User: A tryptophan on a strand of YunG, a protein from Pseudomonadota, stands out in a site that also takes in nearby helices and loops. What does a nanobody need in order to bind there?

The target sequence: MTQEAQTPAVSKTFATPIELYRALLRVWSGDTSSPTHAWSATNPAQNHCSVTALIVHDCFGGEILTTRTSGGTHFYNLIDGKRWDLTISQFAEPIPFDDTRSSREEAFADTSREKYEMLKSRLVRLC

The starting nanobody: QVQLVESGGGMVQPGGSLRLSCAASGFTFSDYSMSWVRRAPGKGPEWVSTIHSILDVTYYADSVKGRFTISRDNAKNTLYLQMNSLKPEDTALYYCARLNERSLRGGDYDHWGQGTQVTVSS

Expert: That residue is the target's Trp84, with both chains numbered sequentially and no antibody scheme applied. Every structure and binding change here is a computational prediction, not an observation. Each candidate is built on the running best and compared with it. At first that is the starting nanobody, which has no reliably predicted position on YunG.

User: Can you tell me whether S103T/R105I damages the interface?

Expert: Yes, predicted binding suffers. The binder's CDR3 gains two beta-branched residues and loses a positive charge. Neither version is placed reliably on the target, so no contact explains the drop.

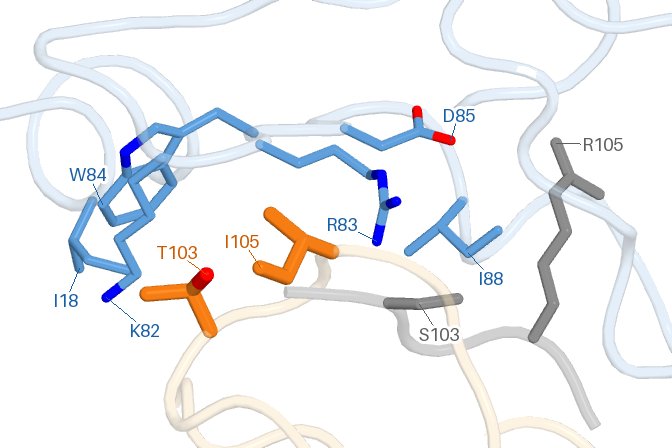
S103T/R105I near target Lys82, Trp84 and Ile88, with the old binder laid onto the new pose, old side chains gray, new ones orange and target residues blue. Only one of the repeated predictions is pictured each time, with dashes for its possible hydrogen bonds; some don't hold up in repeat predictions, and the text doesn't count them.

User: Consider H52T/I54V. Does it raise, lower or preserve binding?

Expert: It roughly preserves predicted binding. Both CDR2 side chains shrink, His52 giving up its ring and Ile54 one carbon. The binder's placement stays uncertain, so this says little about either position, and the pair is not kept.

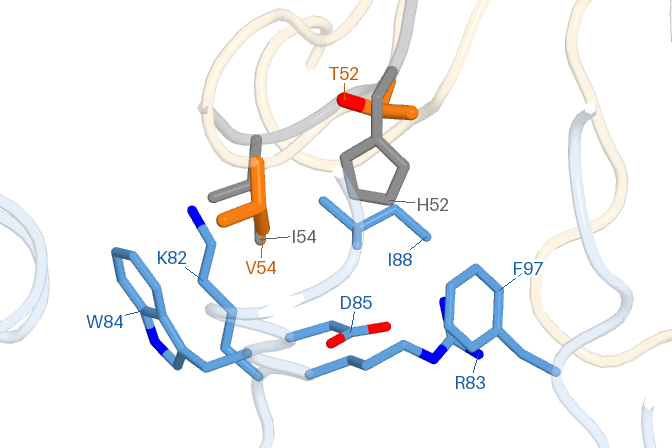
H52T/I54V with target Lys82, Trp84, Ile88 and Phe97.

User: Does H52N/E101L weaken the interaction?

Expert: Yes, the modelled interaction weakens. An amide replaces the CDR2 histidine, and a hydrophobic leucine replaces an acid in CDR3. Without a dependable pose, neither substitution can be tied to a lost contact.

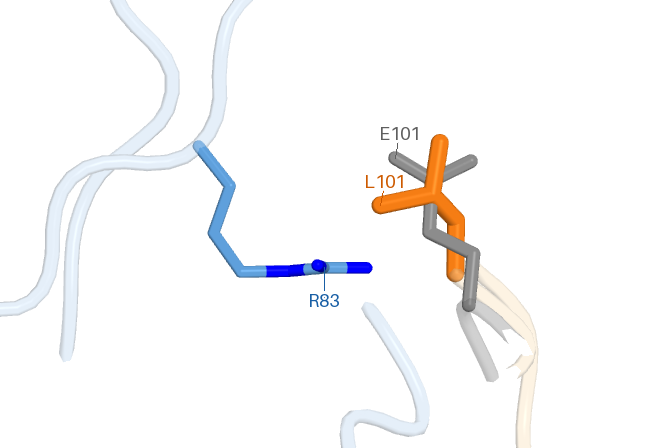
E101L beside target Arg83.

User: Is it true that V57F/R102I would leave binding unaffected?

Expert: No, binding is expected to drop. CDR2 gains a bulky aromatic ring, while CDR3 trades an arginine for isoleucine. The added hydrophobic surface does not settle the binder onto the target.

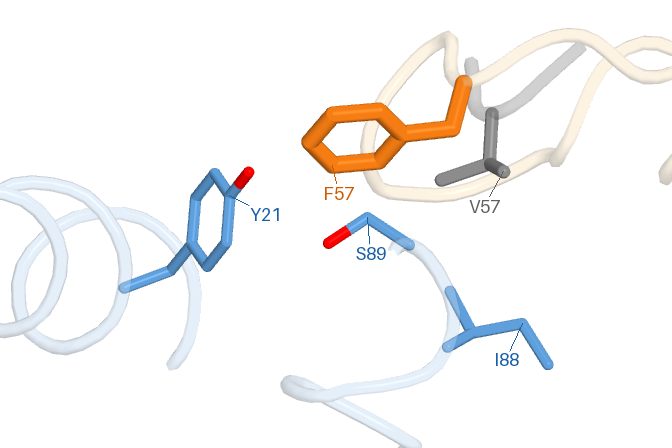
V57F with target Tyr21, Ile88 and Ser89.

User: Would V57M/S103M damage the interface?

Expert: Yes, binding likely suffers in the model. Methionine is flexible and can adapt to many hydrophobic pockets, but placing one each in CDR2 and CDR3 produces no well-defined complex. The cause of the loss remains open.

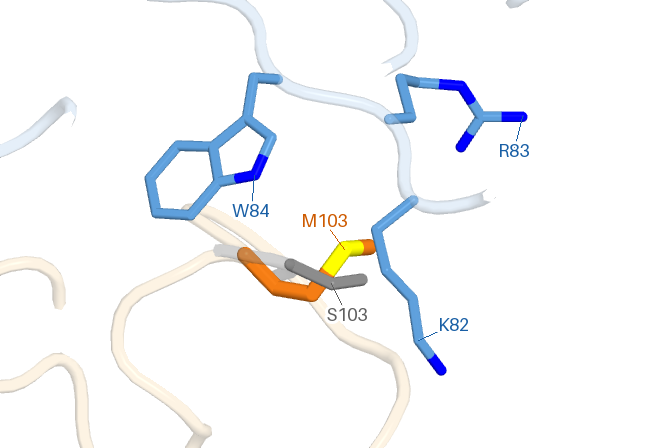
S103M near target Lys82, Arg83 and Trp84, with the old binder laid onto the new pose.

User: Take E101Q/R102V. Does binding rise, fall or hold?

Expert: It is predicted to fall. These substitutions remove neighbouring, opposite charges from CDR3, one keeping its shape and the other becoming much shorter. There are no trustworthy contacts to show which matters.

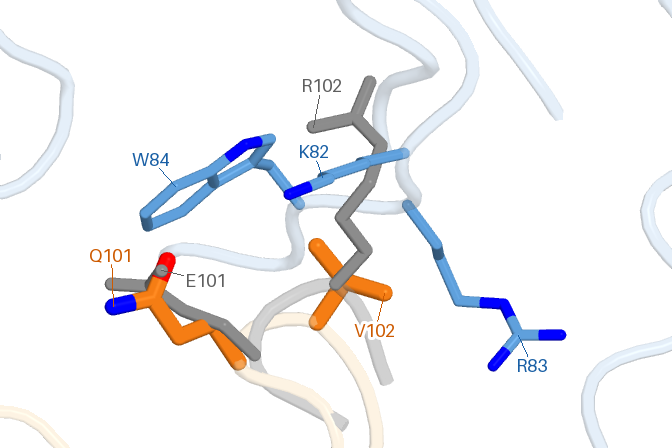
E101Q/R102V near target Lys82, Arg83 and Trp84, with the old binder overlaid on the new pose.

User: Does V57Q/R102S weaken the interaction?

Expert: Yes, the computed interaction is weaker. This candidate puts neutral polar residues at the CDR2 and CDR3 positions made more hydrophobic by V57F/R102I. Its placement is likewise unresolved, leaving the result unexplained.

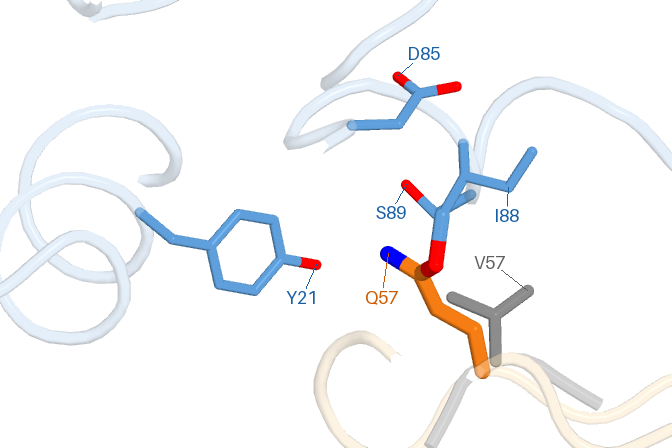
V57Q with target Tyr21, Asp85, Ile88 and Ser89.

User: Would R105L alone leave binding unaffected?

Expert: No, predicted binding drops. Isoleucine at this CDR3 position also belongs to a losing candidate, which suggests that arginine suits it better than an aliphatic residue. No target partner can be identified with confidence.

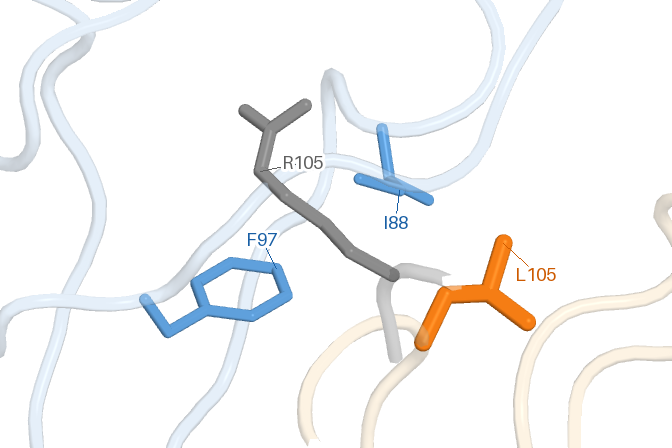
R105L near target Ile88 and Phe97, with the old binder laid onto the new pose.

User: Can you say whether I54L/L55K harms the interface?

Expert: Yes, binding is expected to suffer. In CDR2, position 54 changes only its branching, while position 55 goes from hydrophobic to positively charged. The pose is too uncertain to explain the loss, and the starting nanobody remains the running best.

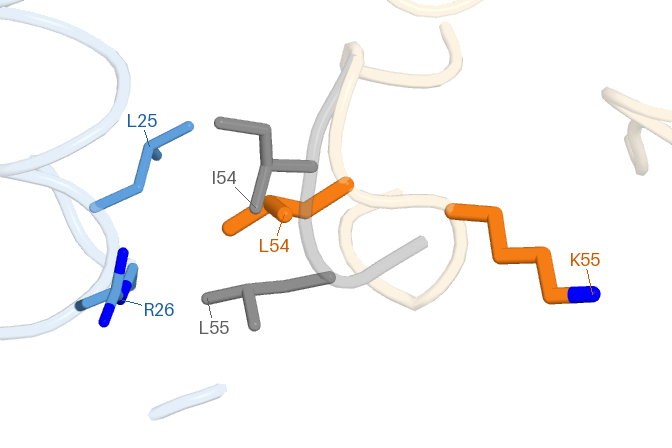
I54L/L55K near target Leu25 and Arg26, with the old binder overlaid on the new pose.

User: Consider Y59W. Does it raise, lower or preserve binding?

Expert: It raises predicted binding greatly, and this candidate becomes the running best. With Tyr59 in CDR2 the binder has no settled position, but with Trp59 it does. The tryptophan rests against the target's helical Ile88 and loop residues Ala92, Glu93 and Pro94, and hydrogen-bonds to the backbone of target Phe91.

As a lone substitution, it earns the credit. Its larger ring probably spans the helix and loop better than tyrosine's, while offering an NH to the backbone.

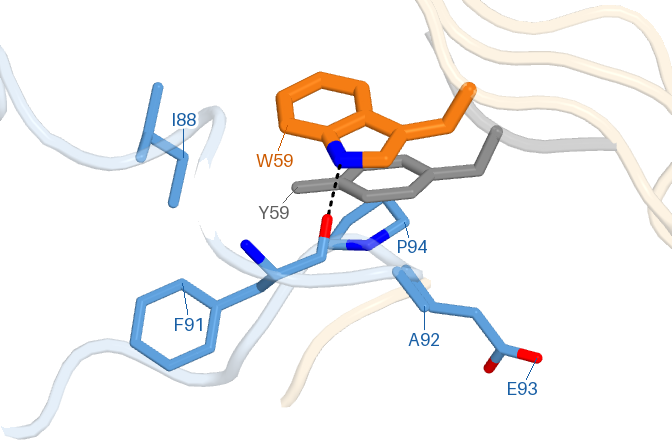
Y59W with target Ile88, Phe91, Ala92, Glu93 and Pro94.

User: Does I54P/L104H weaken the interaction?

Expert: No, the modelled interaction tightens, and both substitutions join Y59W in the running best. In CDR2, Ile54 lies against target Ile18 and Trp84, whereas Pro54 meets Lys82 and Trp84. In CDR3, Leu104 only grazes target Phe97 and Asp98, whereas His104 sits against Asp98. Binder His52 also gains contact with target Ile88 and Phe97, although binder Arg102 loses its hydrogen bond to the target's Gly81 backbone.

Proline may stiffen the loop beside Trp84, and histidine may suit an acidic neighbour better than leucine does. Their contributions cannot be separated.

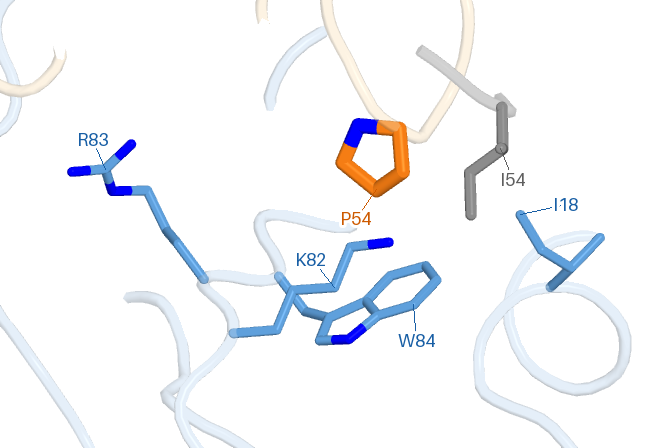
I54P with target Ile18, Lys82, Arg83 and Trp84.

User: Is it true that H52I/W59I would leave binding unchanged?

Expert: No, predicted binding falls sharply, so the pair is dropped. Beforehand, binder His52 touches target Ile88 and Phe97, and Trp59 bridges Ile88 and the loop from Phe91 to Pro94. With two isoleucines, no reliable pose remains. Losing the tryptophan's ring and hydrogen bond is a plausible cause, though the histidine may matter too.

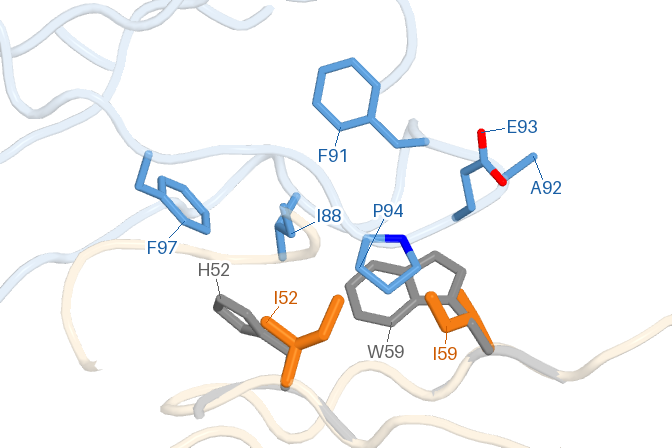
H52I/W59I laid onto the earlier design's pose, near target Ile88, Phe91, Pro94 and Phe97.

User: Would L55T/V57K damage the interface?

Expert: No, predicted binding benefits, and both CDR2 substitutions enter the running best. Thr55 keeps the leucine's contacts with target Tyr21 and Leu86 and adds Ser89. Val57 touches target Ile88 and Ser89; Lys57 keeps Ser89 and hydrogen-bonds to the Phe91 backbone.

The binder also shifts. In CDR1, Asp31 trades its salt bridge with target Lys82 for a hydrogen bond from its own backbone and comes against Trp84, while binder Tyr32 meets Lys82. Binder Thr50 and His52 lose touch with target Pro94 and Phe97, respectively. A compact residue at 55 and a long polar one at 57 may together allow a better fit.

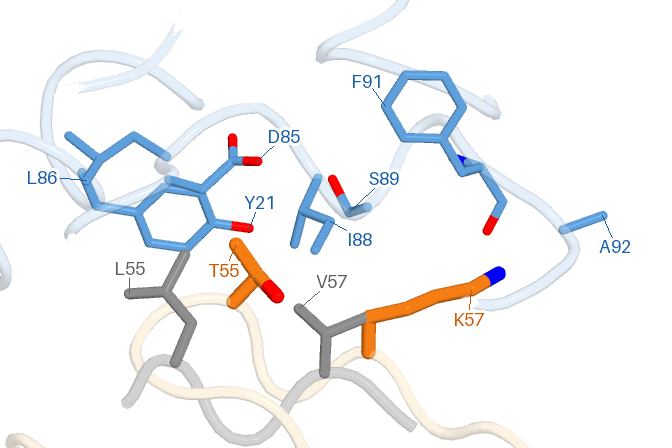
L55T/V57K with target Tyr21, Leu86, Ile88, Ser89 and Phe91.

User: Take K57V/G107L. Does it raise, lower or preserve binding?

Expert: It lowers computed binding greatly and is not kept. Back at valine, binder position 57 regains target Ile88 but loses the bond to Phe91. In CDR3, Leu107 reaches target Pro94, where glycine has no steady contact.

The pose moves, and binder Asp31 and Tyr32 lose their hold on target Lys82 and Trp84. Binder Trp59 gains packing with target Ala92, and binder Glu101 a salt bridge with target Arg83, but these apparently do not compensate. Either substitution could be responsible.

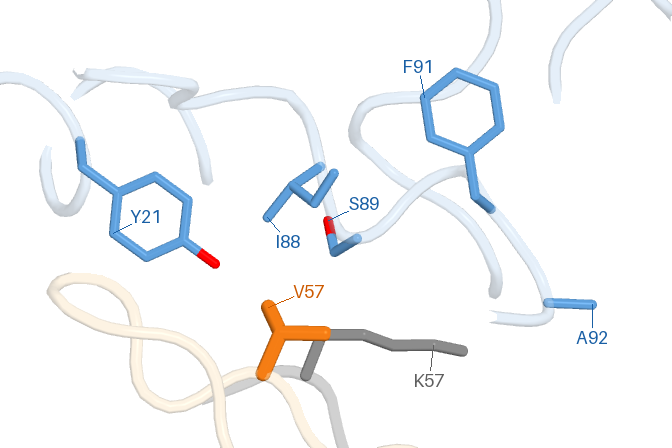
K57V with target Tyr21, Ile88, Ser89 and Phe91.

User: Does T55L/H104G weaken the interaction?

Expert: Yes, the predicted interaction is much weaker, and the running best stands. Binder Leu55 still touches target Tyr21 and Leu86 but exchanges Ser89 for Ile88. Binder position 104 is marginal either way, brushing target Asp99 as histidine and Phe97 as glycine.

The pose shifts, and the same CDR1 contacts disappear. Binder Asp31 recovers its salt bridge to target Lys82, and binder His52 and Trp59 pick up target Phe97 and Ala92. The larger leucine may displace the binder, or glycine may loosen CDR3; the contacts do not decide between them.

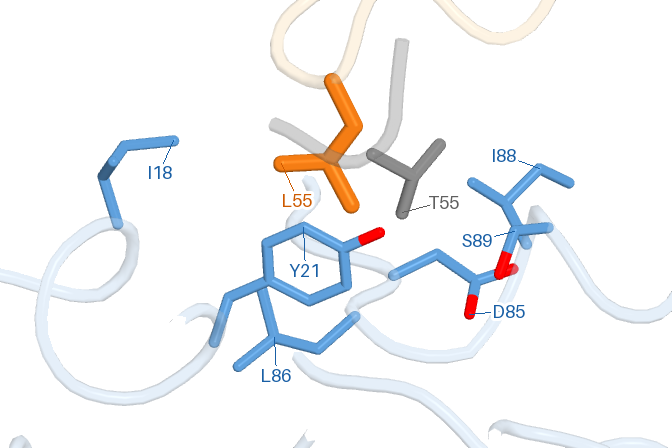
T55L with target Tyr21, Leu86, Ile88 and Ser89.

User: Would S53T/R102Q leave binding unaffected?

Expert: Yes, predicted binding is essentially unaffected, and the running best is unchanged. CDR2 position 53 only skims target Trp84 as serine or threonine. In CDR3, Arg102 lies against target Lys82, while Gln102 lightly touches Gly81 and Lys82. Neither the arginine's charge nor its closer packing seems essential here.

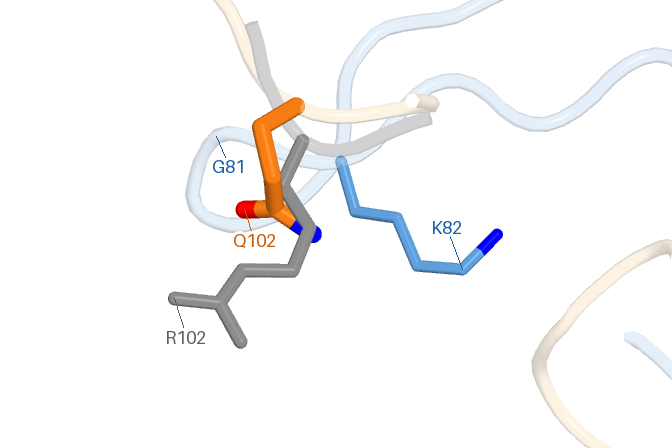
R102Q beside target Gly81 and Lys82.

User: Can you tell me whether T55Y/W59L damages the interface?

Expert: Yes, modelled binding suffers badly, and the pair is discarded. In the running best, Thr55 fits among target Tyr21, Leu86 and Ser89, while Trp59 covers target Ile88, Glu93 and Pro94 and bonds to the Phe91 and Ala92 backbone. This candidate cannot be placed reliably. Tyrosine may crowd the first spot, and leucine's side chain offers neither a broad ring nor a hydrogen bond at the second.

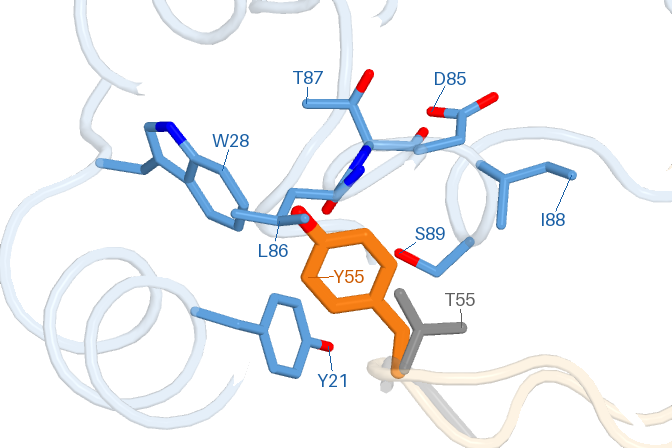
T55Y laid onto the earlier design's pose, near target Tyr21, Trp28, Leu86 and Ser89.

User: Consider T55N/W59L. Does binding rise, fall or hold?

Expert: It is predicted to fall steeply, so neither substitution is kept. The same Thr55 and Trp59 contacts give way to an undefined pose, even with a small polar residue at 55. That points toward the shared W59L as the main cause, although it never appears alone.

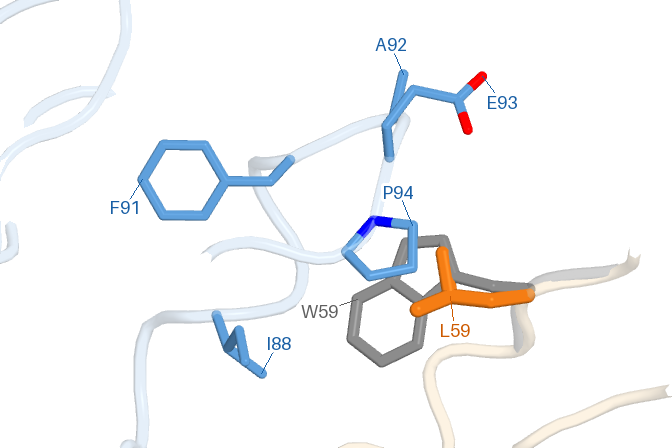
W59L laid onto the earlier design's pose, near target Ile88, Phe91, Ala92 and Pro94.

User: Which design ranks highest overall?

Expert: The one carrying I54P/L55T/V57K/Y59W/L104H. Its predicted binding is far better than the starting nanobody's, and its interface is modelled with confidence.

Its sequence: QVQLVESGGGMVQPGGSLRLSCAASGFTFSDYSMSWVRRAPGKGPEWVSTIHSPTDKTWYADSVKGRFTISRDNAKNTLYLQMNSLKPEDTALYYCARLNERSHRGGDYDHWGQGTQVTVSS

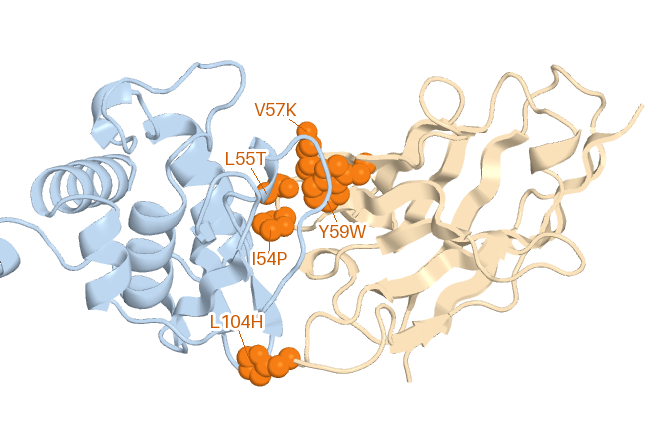
The whole final complex, with YunG pale blue, the binder pale orange and side chains that differ from the start as orange spheres.

User: What does this target want from a binder?

Expert: Above all, the predictions favor tryptophan at binder position 59, lying across target Ile88, Glu93 and Pro94 and hydrogen-bonding to the loop backbone. Elsewhere in CDR2, they favor proline at 54 against target Ile18, Tyr21, Trp84 and Leu86, a compact threonine at 55 beside target Tyr21 and Ser89, and a long hydrogen-bond donor, lysine, at 57 reaching target Phe91. Those preferences, like that for the peripheral binder His104, rest on paired substitutions.

Around this core, binder Asp31, Tyr32, Glu101 and Arg102 gather at target Lys82, with Glu101 supplying a salt bridge and a backbone bond to target Arg83. Binder His52 touches target Ile88. From the framework, Trp47 meets target Pro94 and Lys65 pairs with target Glu93.

Modest polar substitutions at binder positions 53 and 102 appear tolerated. The predictions argue against tyrosine or aliphatic residues at 59, against combinations that restore leucine at 55 or valine at 57 and pull CDR1 off target Trp84, and, at least in the starting nanobody, against an aliphatic residue in place of Arg105.